Side-chain swaps in a minibinder against TusA

The target was tRNA 2-thiouridine synthesizing protein A (TusA, also called SirA) from Nitrososphaerota, a member of a family of small sulfur-carrier proteins. The site comprised a loop and two neighboring helical stretches, and the binder was a helical miniprotein of 92 residues. Every structure and binding outcome described here came from computational prediction, and none was measured.

Target sequence: MKLMTEDLNISQILDQKGLLCPLPIINTAKEISKLSSGQILKVIATDPGAPIDFEGWAHTTGNILLESTVEETSPKTFVFHIQKK

Starting binder sequence: SVVAMVRRVREGEGSGDQRALFQAVEEEAERAGTPEEVFRVVEAAYEELRRDPRLSRVAFYASLLVRGYRGTPETITRAEFIQLIKKFRDVL

Backbone model:
Amino acid sequence: MKLMTEDLNISQILDQKGLLCPLPIINTAKEISKLSSGQILKVIATDPGAPIDFEGWAHTTGNILLESTVEETSPKTFVFHIQKK
Amino acid sequence: SVVAMVRRVREGEGSGDQRALFQAVEEEAERAGTPEEVFRVVEAAYEELRRDPRLSRVAFYASLLVRGYRGTPETITRAEFIQLIKKFRDVL
Repeated sequence: MKLMTEDLNISQILDQKGLLCPLPIINTAKEISKLSSGQILKVIATDPGAPIDFEGWAHTTGNILLESTVEETSPKTFVFHIQKK
Repeated sequence: SVVAMVRRVREGEGSGDQRALFQAVEEEAERAGTPEEVFRVVEAAYEELRRDPRLSRVAFYASLLVRGYRGTPETITRAEFIQLIKKFRDVL
């Protein structure tokens, strides 16, 4: 079941701004391993490769990428909401 | 070698345990003397891993290590690179 962004019950926020591949993914994998099934991790990143990486990561691990958005900051900020399978 | 181990797994002669495969990458990388040598270990493993869709998660993590090094090779020490390998092993 997918919730709207404003209704998401976020269990944890992981700030990865300024970090480059592979750090946002590895830190996300570590943090999601601490969560229970169904809990949601919000990840914030500025690596331009992050949208592709998080899509691929969610696909290969079976975690659910509920939302992938872009904020027009300088640099651009990518926000991911990932639900642990 | 890690390449030979992956080939045996692909041929049905070994465990497909993806954490164990990355542990083998770590052990071979520990014998490398430079970040460039660590990279070559990971790259060779990745090229073999990506050939088998059953190994897609470990191949994906190896691909991130490969791309991360290619993008900023002068910014990582041997020790830091090995720590990244260990962190991926631990979440597999």

On the target, the loop supplied Leu20, Cys21 and Pro22. One helical stretch carried Leu23, Ile25, Ile26, Ala29 and Lys30, and the other carried Gly49, Asp53, Gly56, Trp57, Thr60 and Thr61. The binder faced this surface with its fourth and fifth helices. Each trial made one or more swaps in the working design, meaning the best binder up to that point, and was judged against it. All swaps refer to binder positions.

1. L65F+L84W was expected to reduce affinity greatly. In the starting binder, Leu65 on helix 4 only grazed the target's Pro22, while Leu84 on helix 5 rested against that same proline. With both replaced by aromatic residues, the binder could not be placed reliably on the target. The larger rings may have crowded the proline, but neither swap could be blamed individually. The starting sequence remained the working design.

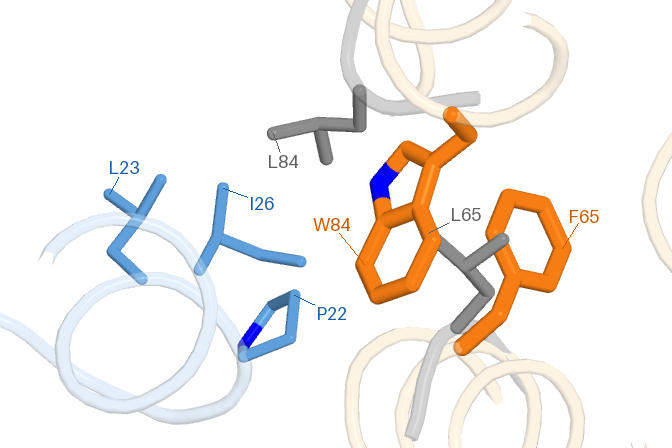
L65F+L84W is shown near target Pro22, Leu23 and Ile26, with old side chains in gray, new ones in orange and target residues in blue. In every panel, a dashed line is a polar contact in that particular model; the text follows the consensus of the predictions, so the two can differ.

2. For L64I, the prediction was a large reduction in affinity. The binder's Leu64, on helix 4, had packed against target Cys21 and Ile25, and the isoleucine variant gave no trustworthy bound structure. Isoleucine matches leucine in size and is also hydrophobic, but it branches at the beta carbon, next to the backbone. The result suggested that this position was sensitive to side-chain shape.

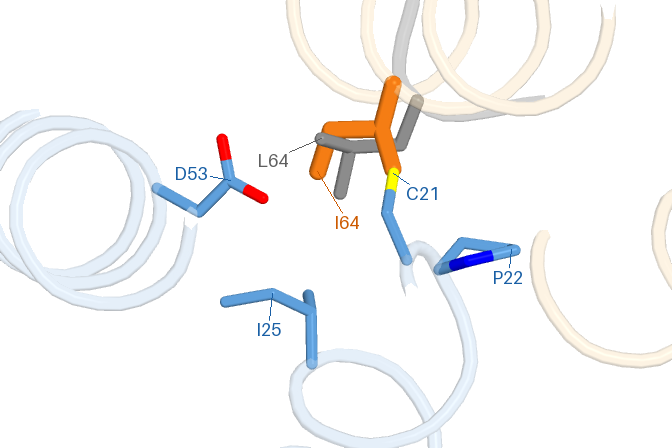
L64I is shown with target Cys21, Pro22, Ile25 and Asp53.

3. L64V was also expected to reduce affinity sharply. Valine touched target Pro22 in place of Cys21 and Ile25, while the binder's Phe88 picked up a contact with Ile25. That rearrangement apparently did not compensate for the loss of leucine's packing. Together with the isoleucine result, it pointed to a poor fit for beta-branched residues here, and Leu64 stayed.

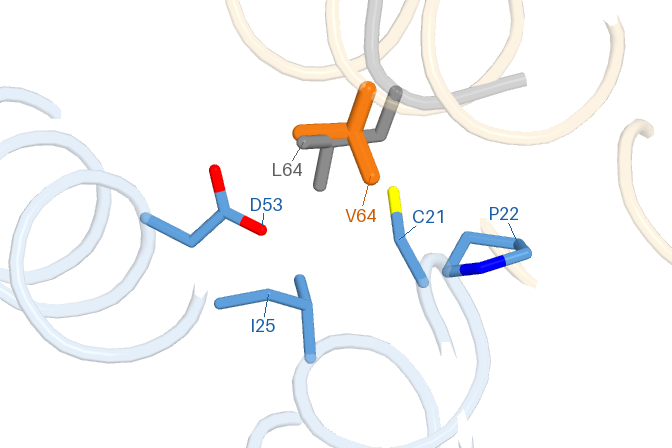
L64V appears beside target Cys21, Pro22, Ile25 and Asp53.

4. With F60Q, affinity was expected to fall. The ring of the binder's Phe60, on helix 4, had lain across target Asp53, Gly56, Trp57 and Thr60, whereas glutamine reached only Thr60. A glycine leaves an open patch on a helix surface that a partner's side chain can cover. Losing that cover may have mattered in this particular working design, and the swap was not kept.

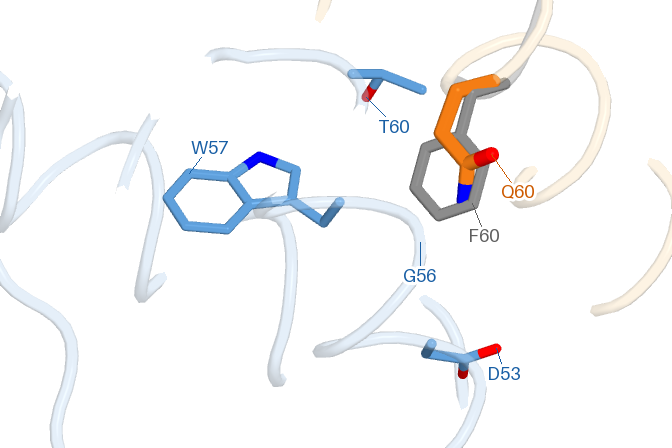
F60Q is drawn with target Asp53, Gly56, Trp57 and Thr60.

5. L84V was predicted to reduce affinity. On binder helix 5, the swap traded leucine's contact with target Pro22 for a contact with Ile26. Valine was still hydrophobic, but it was probably too short to reach the proline, and it is also less suited to a helix. The working design did not change.

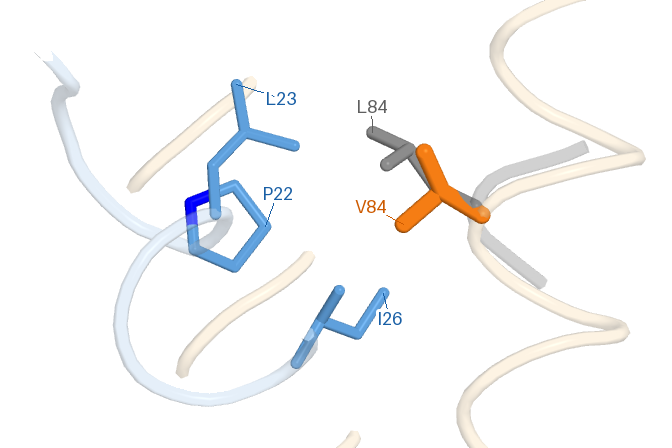
L84V is shown near target Pro22, Leu23 and Ile26.

6. The pair L64E+R67N was expected to reduce affinity severely. The binder's Leu64 had covered target Cys21 and Ile25, and its Arg67, one helical turn along, had leaned on Cys21 and formed a salt bridge with target Asp53. No dependable binding arrangement emerged for the variant. Glutamate brought a negative charge to a nonpolar contact near Asp53, while asparagine removed the positive partner of that aspartate. Either could have been costly, and their effects were not separated.

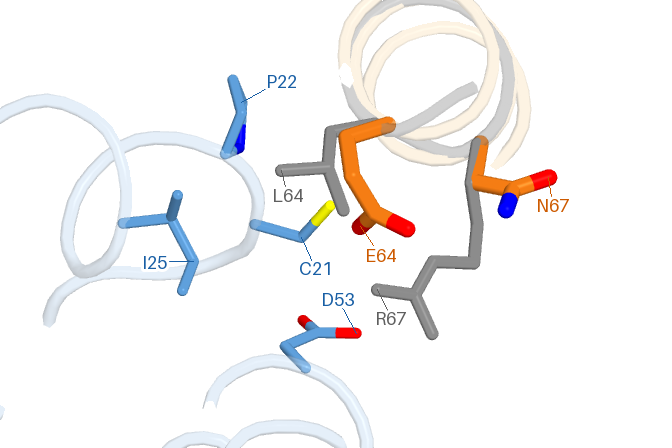
L64E+R67N is overlaid on the earlier design's pose, with target Cys21, Pro22, Ile25 and Asp53.

7. L65V on its own brought a large reduction in predicted affinity. The binder's Leu65 had only brushed target Pro22. Valine made no consistent contact with the target, and the neighboring binder residue Leu64 gained one with Pro22. These small changes did not explain so large an effect. Leu65 may have helped hold the binder's own helices in position, and it was retained.

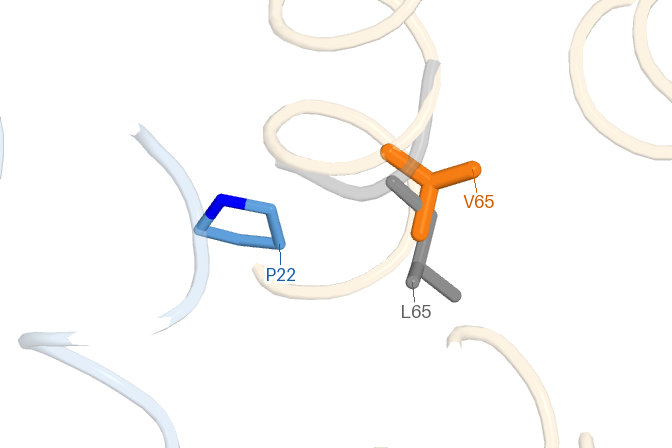
L65V is drawn alongside target Pro22.

8. G68F+V91F was expected to reduce affinity by a wide margin. Gly68 on binder helix 4 had sat at the edge of contact with target Cys21 and Pro22, and Val91 on helix 5 had packed against target Ala29 and Lys30. The variant's position on the target was uncertain. Glycine allows a close approach that a phenyl ring could block, and a ring might also have overfilled the valine's space, but the trial could not distinguish these possibilities.

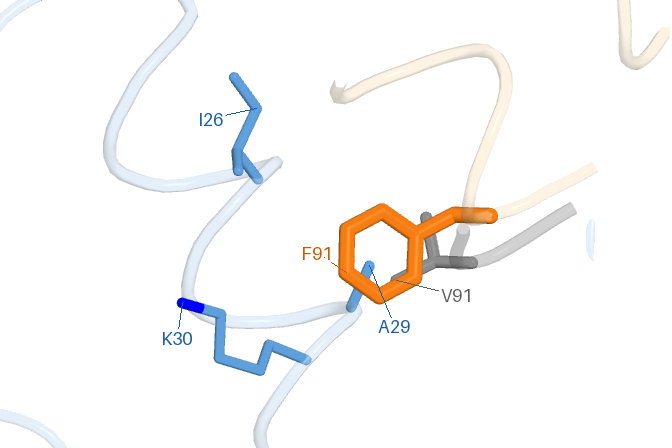
V91F is shown with target Ile26, Ala29 and Lys30.

9. For R57N+L65V, a steep reduction in affinity was predicted. The binder's Arg57, on helix 4, had lain against target Thr60 and Thr61, while its Leu65 had skimmed Pro22. The variant yielded no credible complex. Because L65V alone had already been very damaging in the predictions, this trial said little about asparagine at position 57.

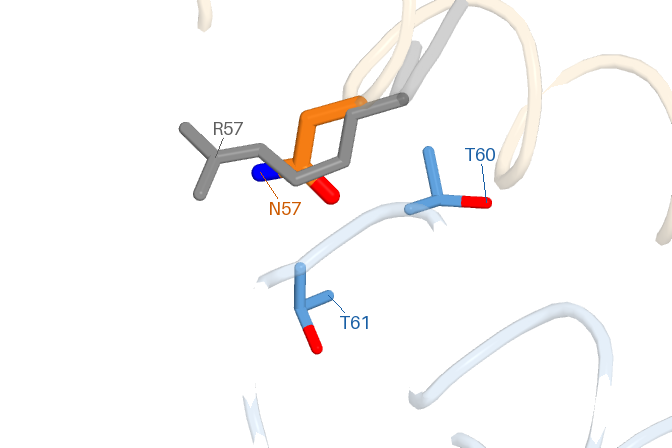
R57N appears next to target Thr60 and Thr61.

10. F88D was expected to reduce affinity drastically. Phe88, on binder helix 5, had rested on target Pro22 and Ile26, and with aspartate there the binder had no well-defined placement. The likely reason was that a short, charged side chain could not cover this nonpolar patch. Burying a carboxylate without a partner also carries a high cost, because it must give up its surrounding water.

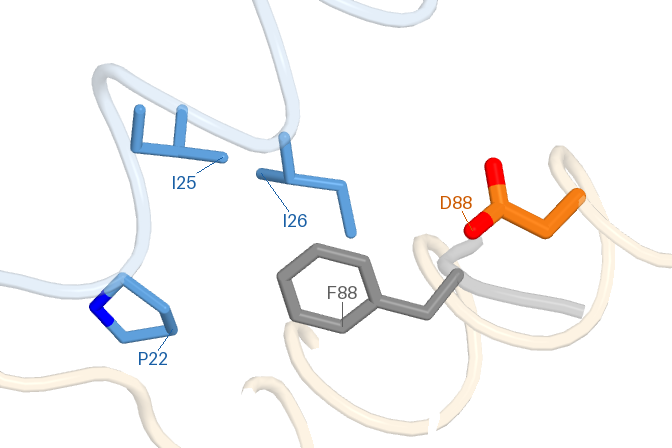
F88D is superimposed on the earlier design's pose, beside target Pro22, Ile25 and Ile26.

11. F60T+L65A greatly reduced the expected affinity. The swaps removed the binder ring that had spanned target Asp53, Gly56, Trp57 and Thr60, and shortened the leucine near target Pro22. The modelled complex was too uncertain for new contacts to be read. The earlier L65V result made the loss of Leu65 a plausible cause, although neither of these swaps was tested alone. The working design was still the starting sequence.

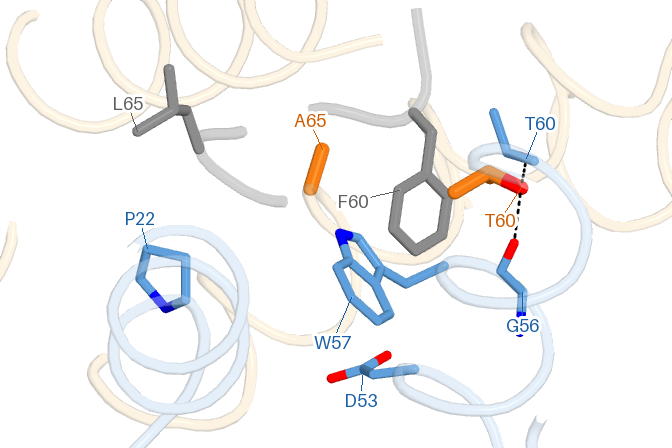
F60T+L65A is shown with target Pro22, Asp53, Gly56, Trp57 and Thr60.

12. L84Q was expected to enhance affinity. Glutamine kept leucine's contact with target Pro22 and added one with Ile26, and the binder's Phe88 extended its packing to target Ile25. Although glutamine is polar, its methylene groups can lie against nonpolar residues while its amide stays near water. Its length and flexibility may have let it span Pro22 and Ile26, where valine had reached only the latter. L84Q was carried into the working design.

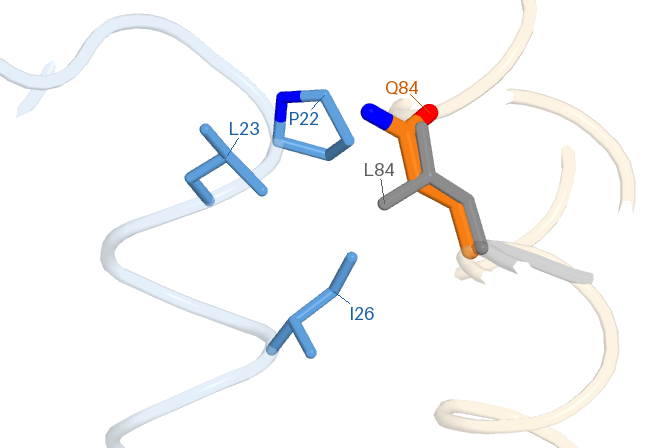
L84Q is drawn near target Pro22, Leu23 and Ile26.

13. With L64Y+F88E, affinity was expected to drop sharply. The binder's Leu64 had contacted target Cys21 and Ile25, and its Phe88 had covered Pro22, Ile25 and Ile26. No reliable bound arrangement was found after the swaps. Tyrosine may have been too bulky, and glutamate probably suited the nonpolar patch no better than aspartate had, but their shares of the loss were unknown. Both were discarded.

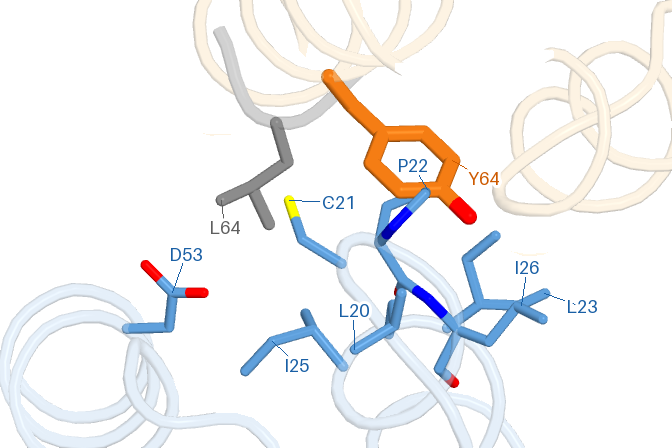
L64Y is laid onto the earlier design's pose, among target residues including Cys21, Pro22, Ile25 and Asp53.

14. R57E+K87S was predicted to enhance affinity. On binder helix 4, Glu57 packed against target Thr60 and Thr61 just as arginine had. On helix 5, Ser87 preserved lysine's contact with target Ile26 and added a hydrogen bond to target Lys30. That bond may have helped, as may the removal of a positive charge near Lys30 or the overall shift toward negative charge. Neither swap could be credited alone, and both joined L84Q in the working design.

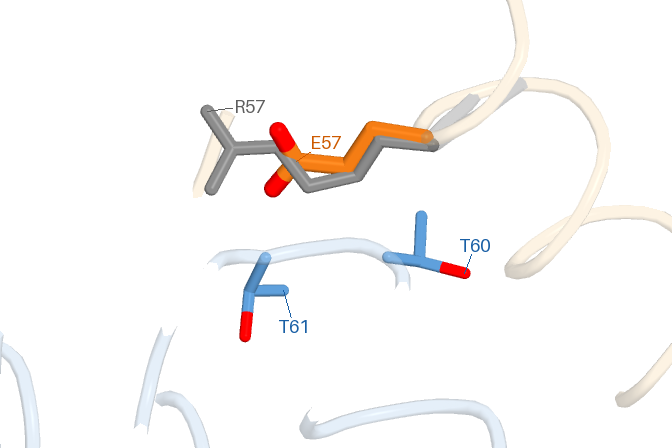
R57E is shown beside target Thr60 and Thr61.

15. For F22M, the expectation was enhanced affinity. This binder position lay on helix 2, and neither phenylalanine nor methionine made a persistent contact with the target, so the contacts offered no explanation. The more flexible methionine might have eased packing within the binder, though that remained a guess. The swap was added to the working design.

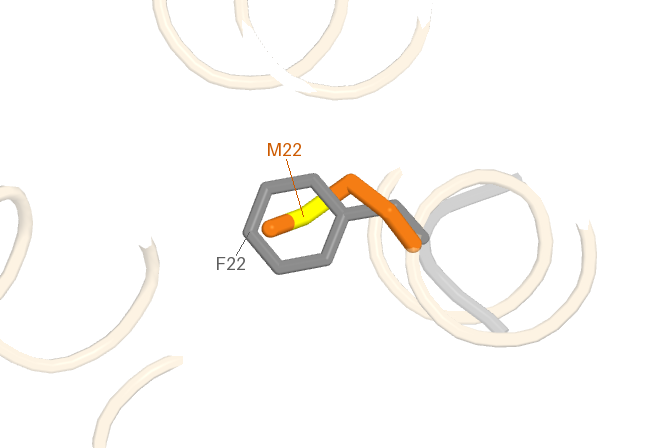
F22M is shown in the binder, with no target residue near enough to be drawn.

16. F60N was expected to leave affinity about the same. In the working design, the binder's Phe60 by now touched target Gly56, Trp57 and Thr60. Asparagine contacted only Thr60, and the binder's Glu57 lost its own contact with that threonine. Glutamine had shown a similarly small footprint in trial 4 and had fared worse than phenylalanine. The contacts did not account for the difference, which could have reflected either the side chains or the swaps adopted in between. Phe60 was kept.

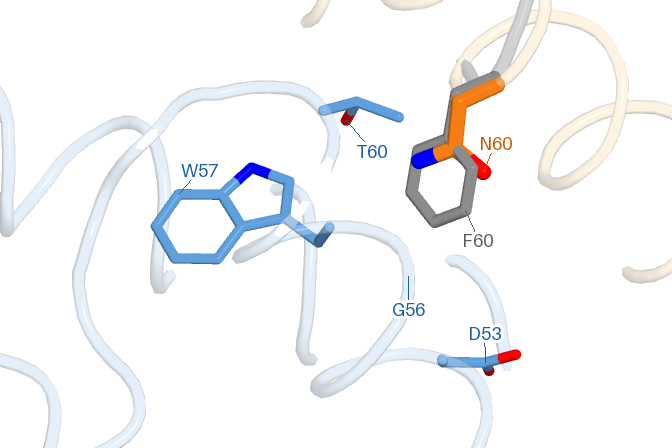
F60N is drawn with target Asp53, Gly56, Trp57 and Thr60.

17. F60L left the predicted affinity essentially unchanged. Leucine maintained the packing against target Trp57 and Thr60 but did not reach Gly56. Along with the asparagine result, this suggested that an aromatic ring at binder position 60 was dispensable in this background. With no clear gain, the working design stayed as it was.

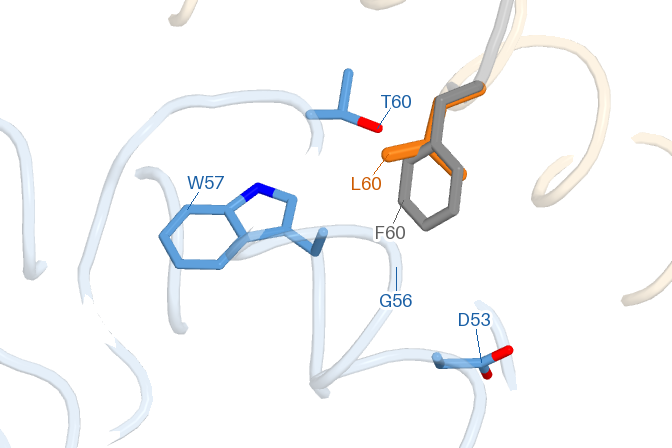
F60L appears with target Asp53, Gly56, Trp57 and Thr60.

18. F60S+V91G was expected to reduce affinity greatly. The binder's Phe60 had covered target Gly56, Trp57 and Thr60, and its Val91 had met Ala29 and Lys30. With both cut back, the binder could not be positioned with confidence. Glycine removes side-chain packing and tends to destabilize helices, so the tolerance just seen at position 60 cast suspicion on V91G. Serine was never tested there alone, however, and the two losses may have acted together.

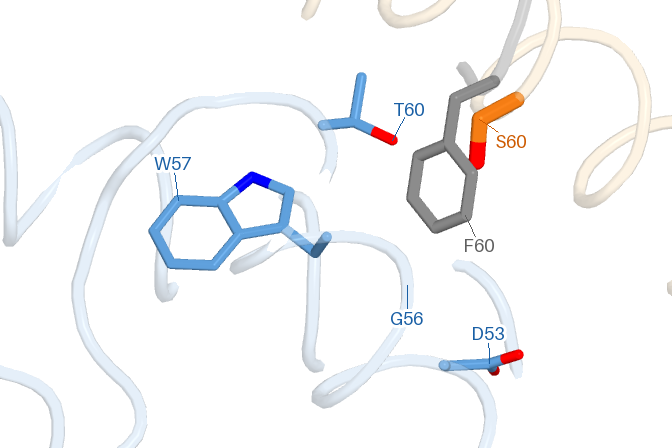
F60S is overlaid on the earlier design's pose, with target Asp53, Gly56, Trp57 and Thr60.

The best design overall was the one from trial 15, which carried F22M+R57E+L84Q+K87S. Together these swaps were expected to enhance affinity greatly over the starting binder, and the interface was predicted with confidence.

Final binder sequence: SVVAMVRRVREGEGSGDQRALMQAVEEEAERAGTPEEVFRVVEAAYEELRRDPRLSEVAFYASLLVRGYRGTPETITRAEFIQQIKSFRDVL

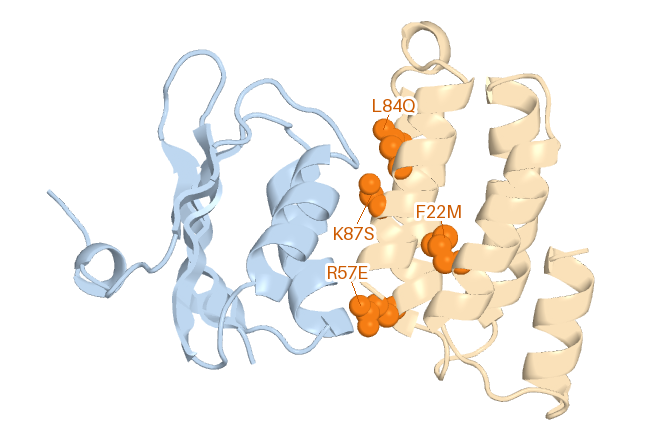
The whole final complex is shown with the target in pale blue, the binder in pale orange and the side chains that differ from the start as orange spheres.

Against this target, the predictions favored closely fitted nonpolar packing over Cys21, Pro22, Ile25 and Ile26. The binder supplied it chiefly through Leu64, where even isoleucine and valine were poor substitutes, and through the ring of Phe88. Beside them, binder position 84 did best with glutamine, which reached both Pro22 and Ile26 on the target. Leucine was preferred at binder position 65 and methionine at 22, despite little or no direct contact.

Around that center, the favored binder paired its Arg67 with target Asp53 in a salt bridge, used Tyr61 to pack against and hydrogen bond with target Trp57, and set Val91 against target Ala29 and Lys30. None of these binder positions was varied alone. Its Glu57 and Ser87 were favored as a pair, the first lying against target Thr60 and Thr61 and the second hydrogen bonding to Lys30. Binder position 60 was more permissive, with leucine and asparagine about equal to phenylalanine in the final background, although glutamine had lowered predicted affinity in the starting one.

The predictions argued against beta-branched residues at binder position 64, valine at 65 or 84, and a negative charge at 88. Less directly, because the evidence came from paired swaps, they also discouraged charge at 64, added aromatic bulk at 64, 65, 68, 84 or 91, and trimming positions 60 and 91 together.